An arginine on a short helix stands out at this site on a DUF421 domain-containing protein from Paenibacillaceae. Around it lie hydrophobic side chains and an acidic loop, and the binder is a 78-residue miniprotein.

Target: MSETIVKLSQNNALMVEQLRQKGLSDEQIVNDAIARTLPVDDSMFEFDYNELSNFVEQELSTLQSALRDGYQIKYNTIRGIRCWILIVFEQDPVLVFDAGKEAVYATLNKTQQQQLQQVLSHGWQLSVLNEETGEIVIKPIG

Starting binder: SNMKYLSDKQRKILAAVARKHGYDFGVSLEDALKALLKDEKFLKELQKELGLSSVEEAKQAVVIFAEDRGFDLKGYVQ

Predicted starting complex, target first:
Amino acid sequence: MSETIVKLSQNNALMVEQLRQKGLSDEQIVNDAIARTLPVDDSMFEFDYNELSNFVEQELSTLQSALRDGYQIKYNTIRGIRCWILIVFEQDPVLVFDAGKEAVYATLNKTQQQQLQQVLSHGWQLSVLNEETGEIVIKPIG
Amino acid sequence: SNMKYLSDKQRKILAAVARKHGYDFGVSLEDALKALLKDEKFLKELQKELGLSSVEEAKQAVVIFAEDRGFDLKGYVQ
């Protein structure tokens, strides 16, 4: 494959996944972003989807490619990794904020691990702690 | 104390106070959050509404809100 996986900002990735979680199809997400008729967000994140509509005005093909073929996040924060796991997998992982020991702990099956691995930005590494249980840790590379 | 998380209620309050003070998250969320960190009237009201001990904790709440969306605004806190 010569195809390159597009990158999304973490904020745009979270908005897209929240809209998917609410039940919008990929076609609905694109069409409603263009029309600026995306629903008012009632999630814990207080998204304003007009920002996604602004993105689509400039980067329509990027959003279409992300929805069709997947995406990588440009730059993760530890809290953004938590938010993504919470939205997509409906699990609230455990975070460690201690300097030099930053980590995200979750329990994910193999399919979920593959999904997360694809979207993680290059600065973060997923490691399996227990193959039987699916316990994993995500840490900054370094 | 060192705030690590915002509750759902705290996030809703932060967003509501920001909108009351004329900020539009839909234009540029990052620019709005940067400006909120310098808005003393907003920060004092946020402190009051969240029941926080200091304006510095209100600033930390804005930083956490930003980090949830992928914006590292620690460098804008004074």

That arginine is the target's Arg79, met by the binder's Lys4, Ile64 and Glu67. Every structure and change in binding described here is predicted, not measured. Each design modifies the incumbent, the best binder so far.

## Design 1: positions 12 and 15

Lys12→Glu/Ala15→Glu alters two first-helix residues that pack against the target's Glu46, the lysine also forming a salt bridge. The pair makes predicted binding far worse. No reliable pose emerges, plausibly because both new carboxylates repel Glu46.

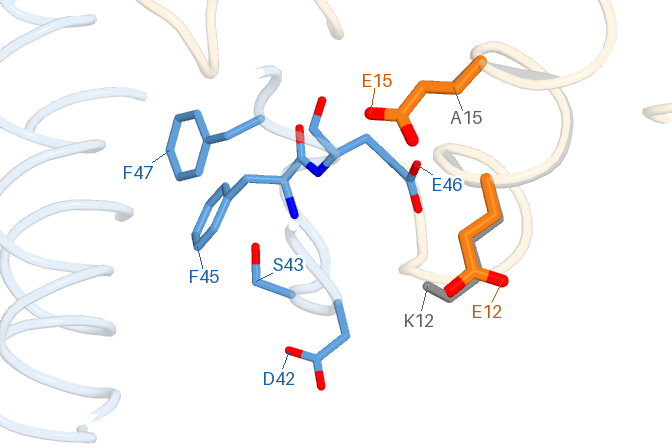
Lys12→Glu/Ala15→Glu overlaid on the earlier pose near target Phe45, Glu46 and Phe47, with old side chains gray, new ones orange and target residues blue. Each close-up shows one of several predicted models, with close polar atoms joined by dashes; the text goes by what most predictions agree on, which may be fewer bonds.

## Design 2: positions 68 and 72

In Asp68→Asn/Asp72→Lys, the first aspartate rests on the target's Cys83 and the second grazes its Tyr75. With these in place, the modelled binder falls far short of the incumbent. Its placement is uncertain. Losing negative charge near the target's arginines may hurt, though neither substitution is isolated.

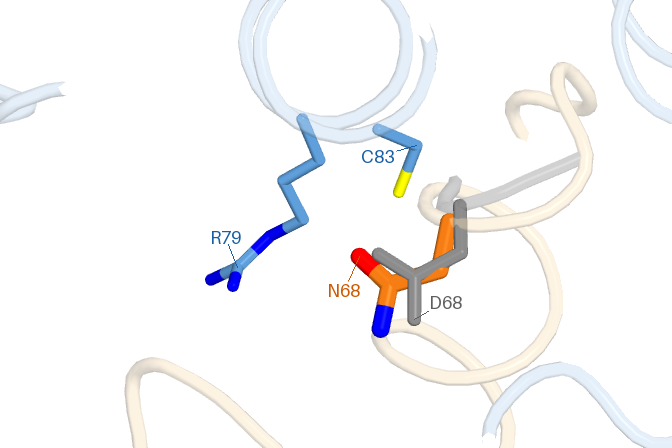
Asp68→Asn overlaid on the earlier pose, beside target Arg79 and Cys83.

## Design 3: positions 8 and 71

Asp8→Asn/Phe71→Tyr changes residues lying against the target's Met44 and Asn11, respectively. Predicted engagement strengthens, and this becomes the incumbent. Both contacts persist, while the binder gains hydrogen bonds from the Asp68 backbone to target Gln10 and from Arg69 to target Asn11. Shedding a charge near the acidic loop may help, as may the added hydroxyl.

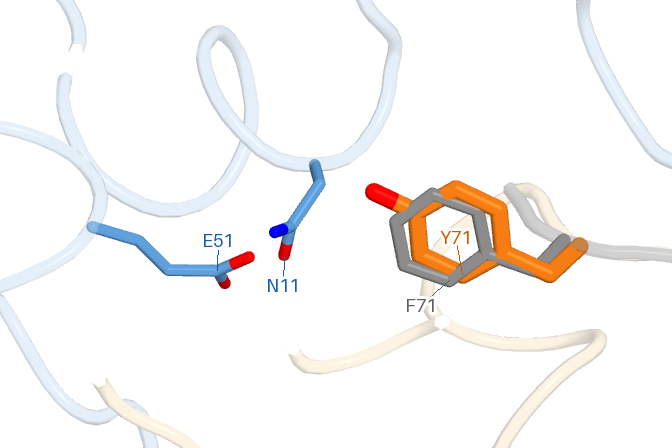
Phe71→Tyr beside target Asn11 and Glu51.

## Design 4: position 29

Leu29→Tyr enlarges a second-helix residue whose backbone hydrogen-bonds to the target's Glu51. Computed affinity comes out far behind the incumbent's. There is no dependable pose, but the ring may be too bulky to let that backbone approach.

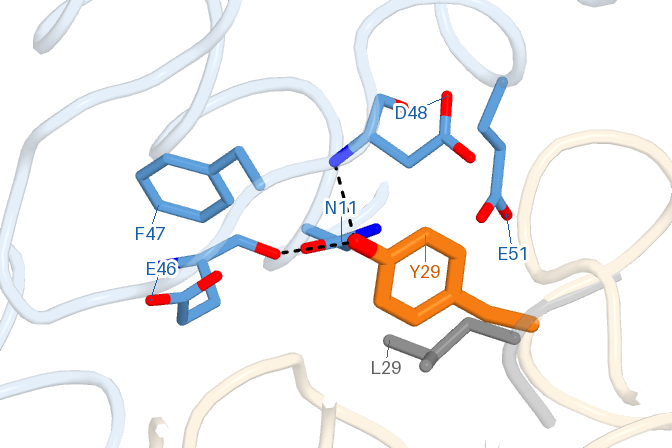
Leu29→Tyr with target Asn11, Phe47, Asp48 and Glu51.

## Design 5: position 68

Asp68→Glu lengthens a fourth-helix residue that packs on the target's Cys83 and bonds through its backbone to target Gln10. If tested, it is expected to beat the incumbent, and it is carried forward. Glu68 keeps these contacts and also packs against target Arg79, so the extra methylene probably supplies useful reach with the charge preserved. Elsewhere, the binder's Arg11 shifts to bond with the backbone of target Met44, while its Gly26 and Arg69 lose bonds to target Glu51 and Asn11.

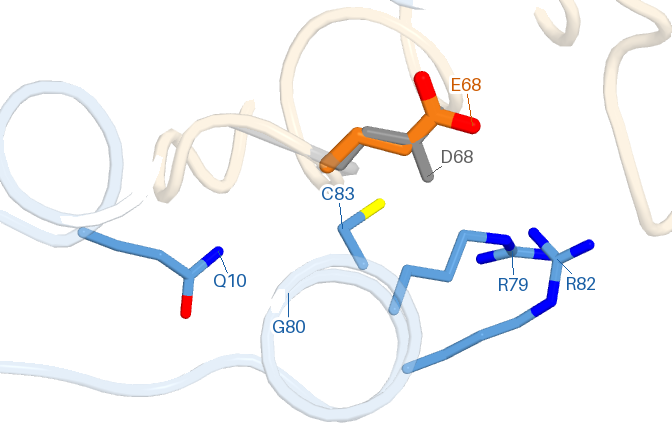
Asp68→Glu among target Gln10, Arg79, Arg82 and Cys83.

## Design 6: positions 11 and 67

Arg11→Lys/Glu67→Asp preserves both charges. Arg11 touches the target's Met44 backbone and Phe45, while Glu67 salt-bridges target Arg79 and bonds through its backbone to target Gln10 and Thr77. The variant is expected to bind much less tightly. Lys11 packs on Met44 instead of Phe45, and Asp67 keeps the glutamate's contacts. Such modest differences hardly explain the drop, though shorter side chains may fit less well.

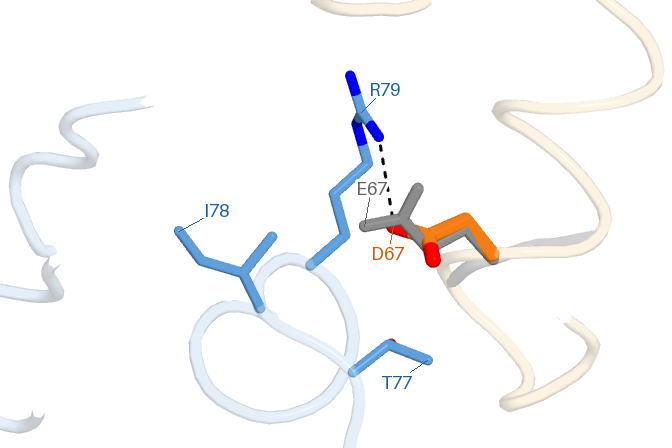
Glu67→Asp beside target Thr77, Ile78 and Arg79.

## Design 7: position 71

Tyr71→Glu replaces a loop ring that now only brushes the target's Asn11 and Glu51. This makes predicted binding much worse. Glu71 finds no steady partner, the binder's Arg11 loses target Met44 and Phe45, and its Leu29 loses the bond to Glu51. The ring may brace the binder, or the new charge may repel Glu51.

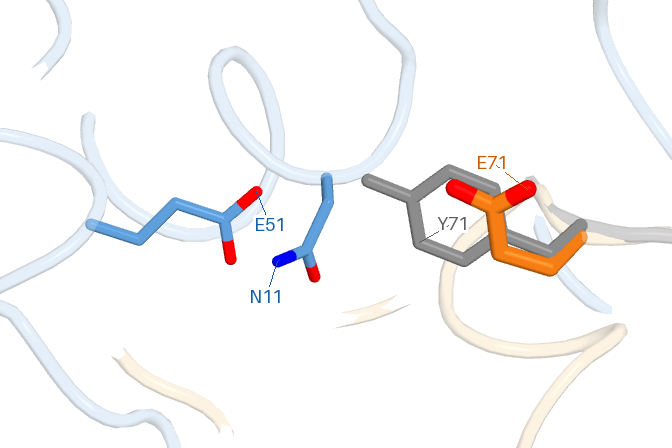
Tyr71→Glu near target Asn11 and Glu51.

## Design 8: positions 5 and 26

Tyr5→Asp/Gly26→Asn changes a ring lying on the target's Arg82, Leu95 and Phe97, and a loop glycine whose backbone bonds to target Asp48 and Asn54. The modelled binder badly underperforms the incumbent. Asp5 salt-bridges Arg82 but gives up the hydrophobic packing, and Asn26 meets target Asn50 but loses Asp48. Either loss could outweigh the new contacts.

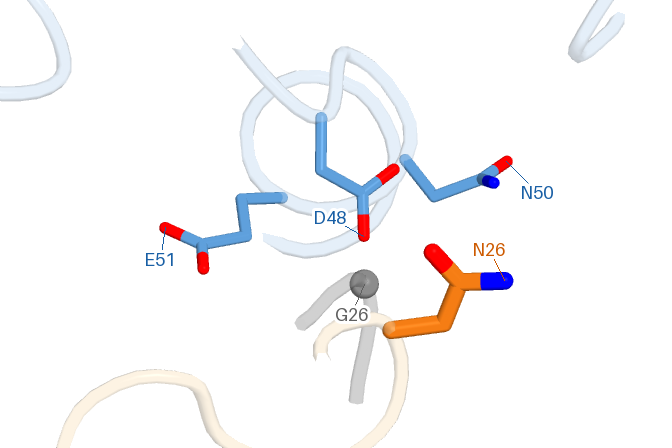
Gly26→Asn beside target Asp48, Asn50 and Glu51.

## Design 9: positions 64 and 68

Ile64→Gly/Glu68→Lys alters two residues packed against the target's Arg79, with Glu68 also touching target Gln10 and Cys83. Predicted engagement wanes sharply. No convincing pose remains. Glycine removes packing and can weaken a helix, while lysine brings positive charge toward an arginine, so either could be responsible.

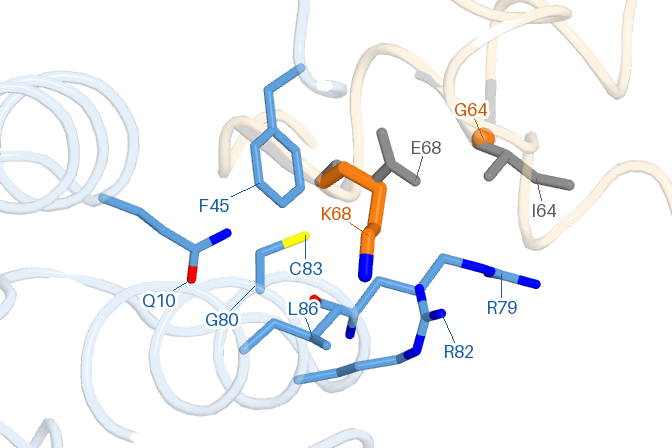
Ile64→Gly/Glu68→Lys overlaid on the earlier pose, with target Arg79, Arg82 and Cys83.

## Design 10: positions 64 and 67

Ile64→Met/Glu67→Met replaces the same isoleucine and the glutamate salt-bridged to the target's Arg79. Computed affinity trails the incumbent's by a wide margin. The binding mode is unresolved. Methionine cannot form that salt bridge, a plausible cause, although losing the branched isoleucine may also matter.

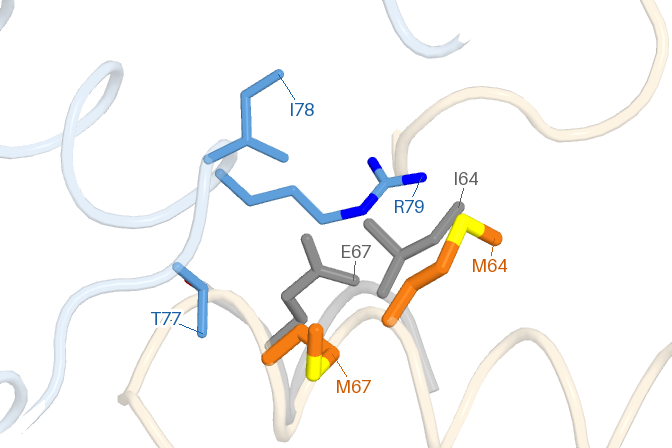
Ile64→Met/Glu67→Met with target Thr77, Ile78 and Arg79.

## Design 11: positions 5 and 26

Tyr5→Met/Gly26→Thr revisits the ring on the target's Arg82, Leu95 and Phe97 and the glycine bonded to its Asp48 and Asn54. In a test, the variant is expected to finish far behind. Met5 retains the tyrosine's partners, while Thr26 packs on Asp48 and target Asn50 but loses the Asp48 hydrogen bond. Asn26 lost that bond too, suggesting that a side chain here obstructs the backbone, though position 5 changed both times.

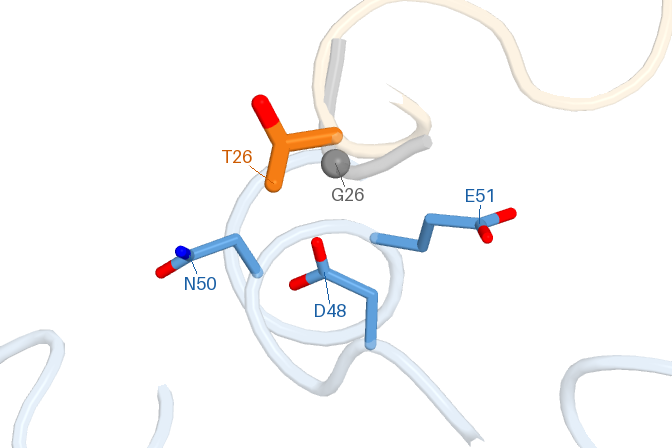
Gly26→Thr beside target Asp48, Asn50 and Glu51.

## Design 12: positions 50 and 60

Leu50→Met/Gln60→Ile changes third- and fourth-helix residues with no steady target contact. The binder is expected to bind more tightly and becomes the incumbent. Neither new residue holds the target, and the binder's Tyr5 slips off target Leu95. The contacts leave the gain unexplained; better packing within the binder is one possibility.

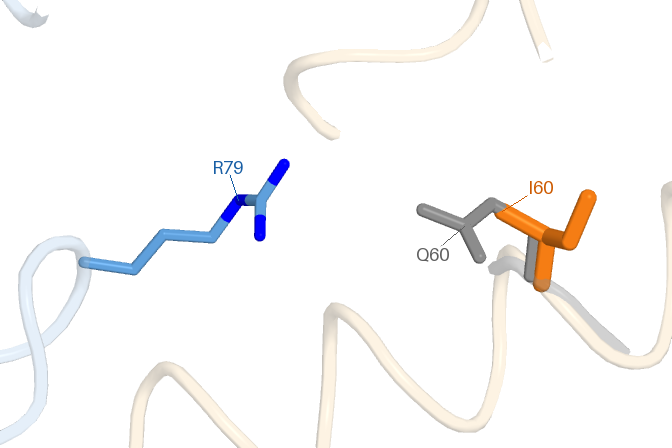
Gln60→Ile shown with target Arg79.

## Design 13: positions 29 and 68

In Leu29→Met/Glu68→Tyr, the leucine's backbone bonds to the target's Glu51 and the glutamate packs on its Arg79 and Cys83. The pair greatly weakens predicted binding. No trustworthy pose results. Every variant lacking an acid at 68 has fared badly, suggesting that the charge matters, but each carries another substitution.

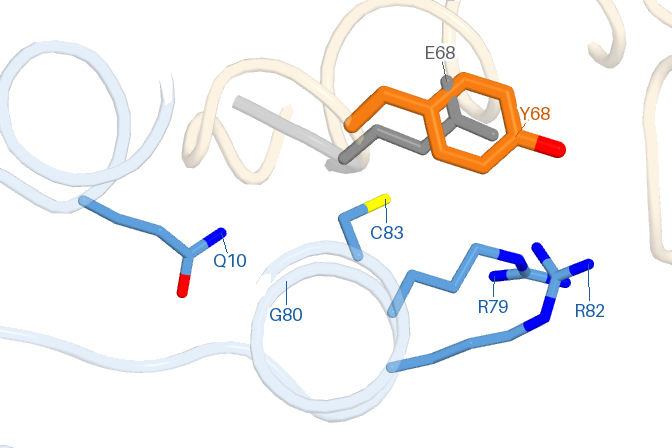
Glu68→Tyr overlaid on the earlier pose, among target Gln10, Arg79, Arg82 and Cys83.

## Design 14: positions 4 and 65

Lys4→Asn/Phe65→Tyr replaces a lysine that packs on the target's Phe97 and bonds through its backbone to target Arg79, and a ring skimming target Phe45 and Glu46. The modelled binder lags far behind the incumbent. Asn4 keeps its contacts, Tyr65 skims only Glu46, and the binder's Glu67 gains hydrogen bonds. However, its Asn8 and Arg11 let go of target Met44, so a displaced first helix may be the cost.

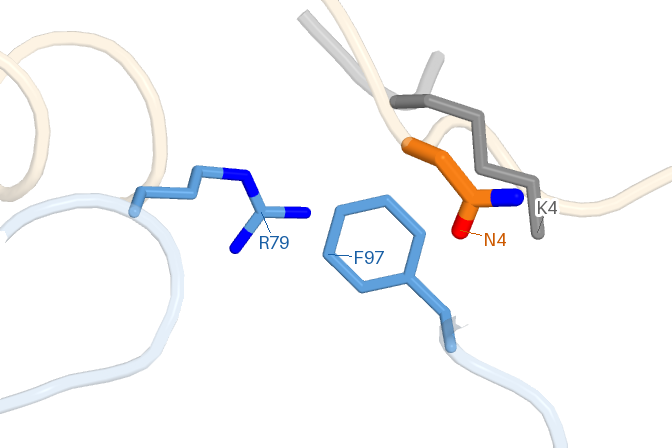
Lys4→Asn beside target Arg79 and Phe97.

## Design 15: positions 24 and 76

Asp24→Asn/Tyr76→Glu changes a loop aspartate close to the target's like-charged Asp48 and a tyrosine without steady target contact. Predicted engagement intensifies, making this the incumbent. Asn24 just grazes Asp48, and Glu76 finds no lasting partner. The binder's Tyr5 regains target Leu95, while its Glu67 and Glu68 lose their bonds to target Gln10. Relieved repulsion is a likely explanation, though Glu76 may contribute.

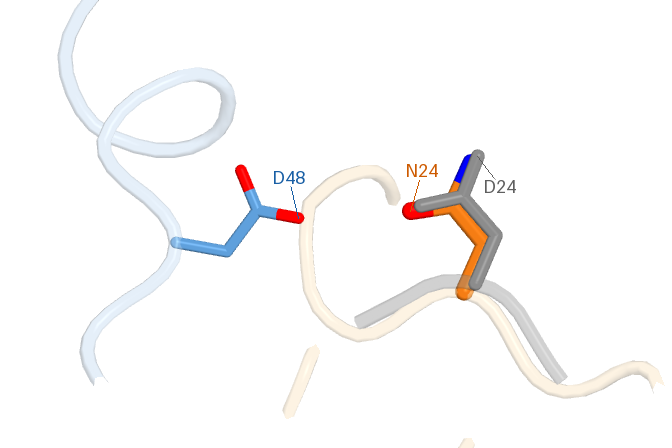
Asp24→Asn beside target Asp48.

## Design 16: positions 65 and 70

Phe65→Tyr/Gly70→Asn alters the ring skimming the target's Phe45 and Glu46 and a loop glycine lightly touching its Gln10, Tyr75 and Thr77. Computed affinity comes out far behind. The pose is unreliable. The turn may need glycine's flexibility, or the hydroxyl at 65, shared with design 14, may be poorly accommodated.

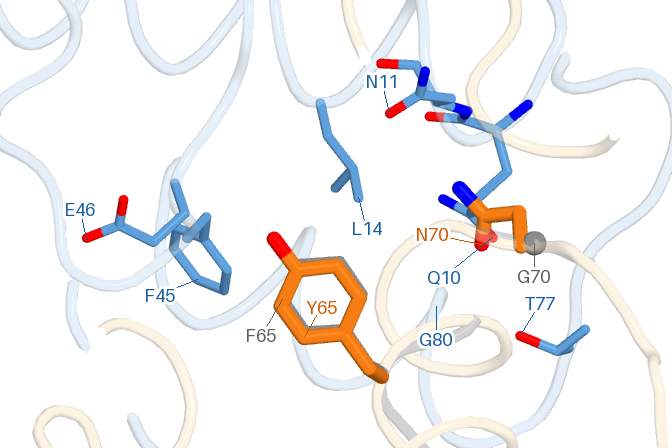
Phe65→Tyr/Gly70→Asn overlaid on the earlier pose, with target Gln10, Asn11, Phe45, Glu46 and Thr77.

## What the target wants

Design 15 is the best overall, with a confidently modelled interface and predicted binding far better than the starting binder's. It carries Asp8→Asn/Asp24→Asn/Leu50→Met/Gln60→Ile/Asp68→Glu/Phe71→Tyr/Tyr76→Glu.

Final binder: SNMKYLSNKQRKILAAVARKHGYNFGVSLEDALKALLKDEKFLKELQKEMGLSSVEEAKIAVVIFAEERGYDLKGEVQ

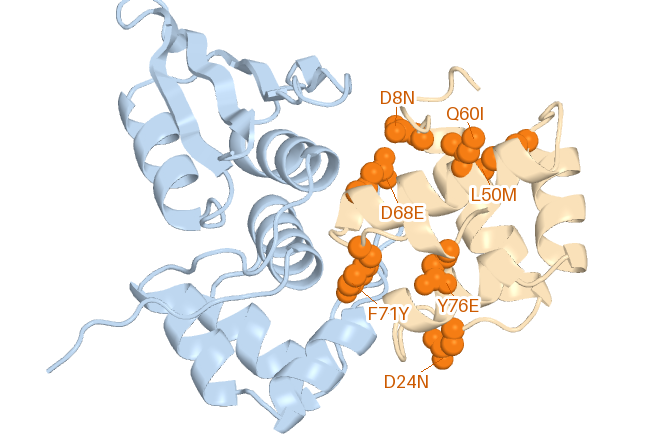
The final complex, with the target pale blue, the binder pale orange and side chains that differ from the start as orange spheres.

The predictions favor surrounding the target's Arg79 with a branched hydrophobic residue at binder position 64 and glutamates at 67 and 68. The case for Glu68 is clearest, since it was introduced alone. Nearby, they favor keeping the binder's Lys4 and Tyr5 against target Phe97, with the tyrosine also covering Arg82 and Leu95.

Along the target's acidic stretch, the preference is for positive or neutral partners: the binder's Lys12 and Ala15 at Glu46, Asn8 and Arg11 at Met44, and Asn24 near Asp48. Binder Gly26 and Leu29 supply backbone hydrogen bonds around target Glu51, while binder Arg69 and an aromatic ring at 71 cover target Asn11.

The predictions argue against acids facing the target's Glu46 or Glu51, loss of the acids beside its Arg79, and added bulk at binder positions 26, 29, 65 and 70. Most of these preferences come from paired substitutions, so the contribution of each single position remains an inference.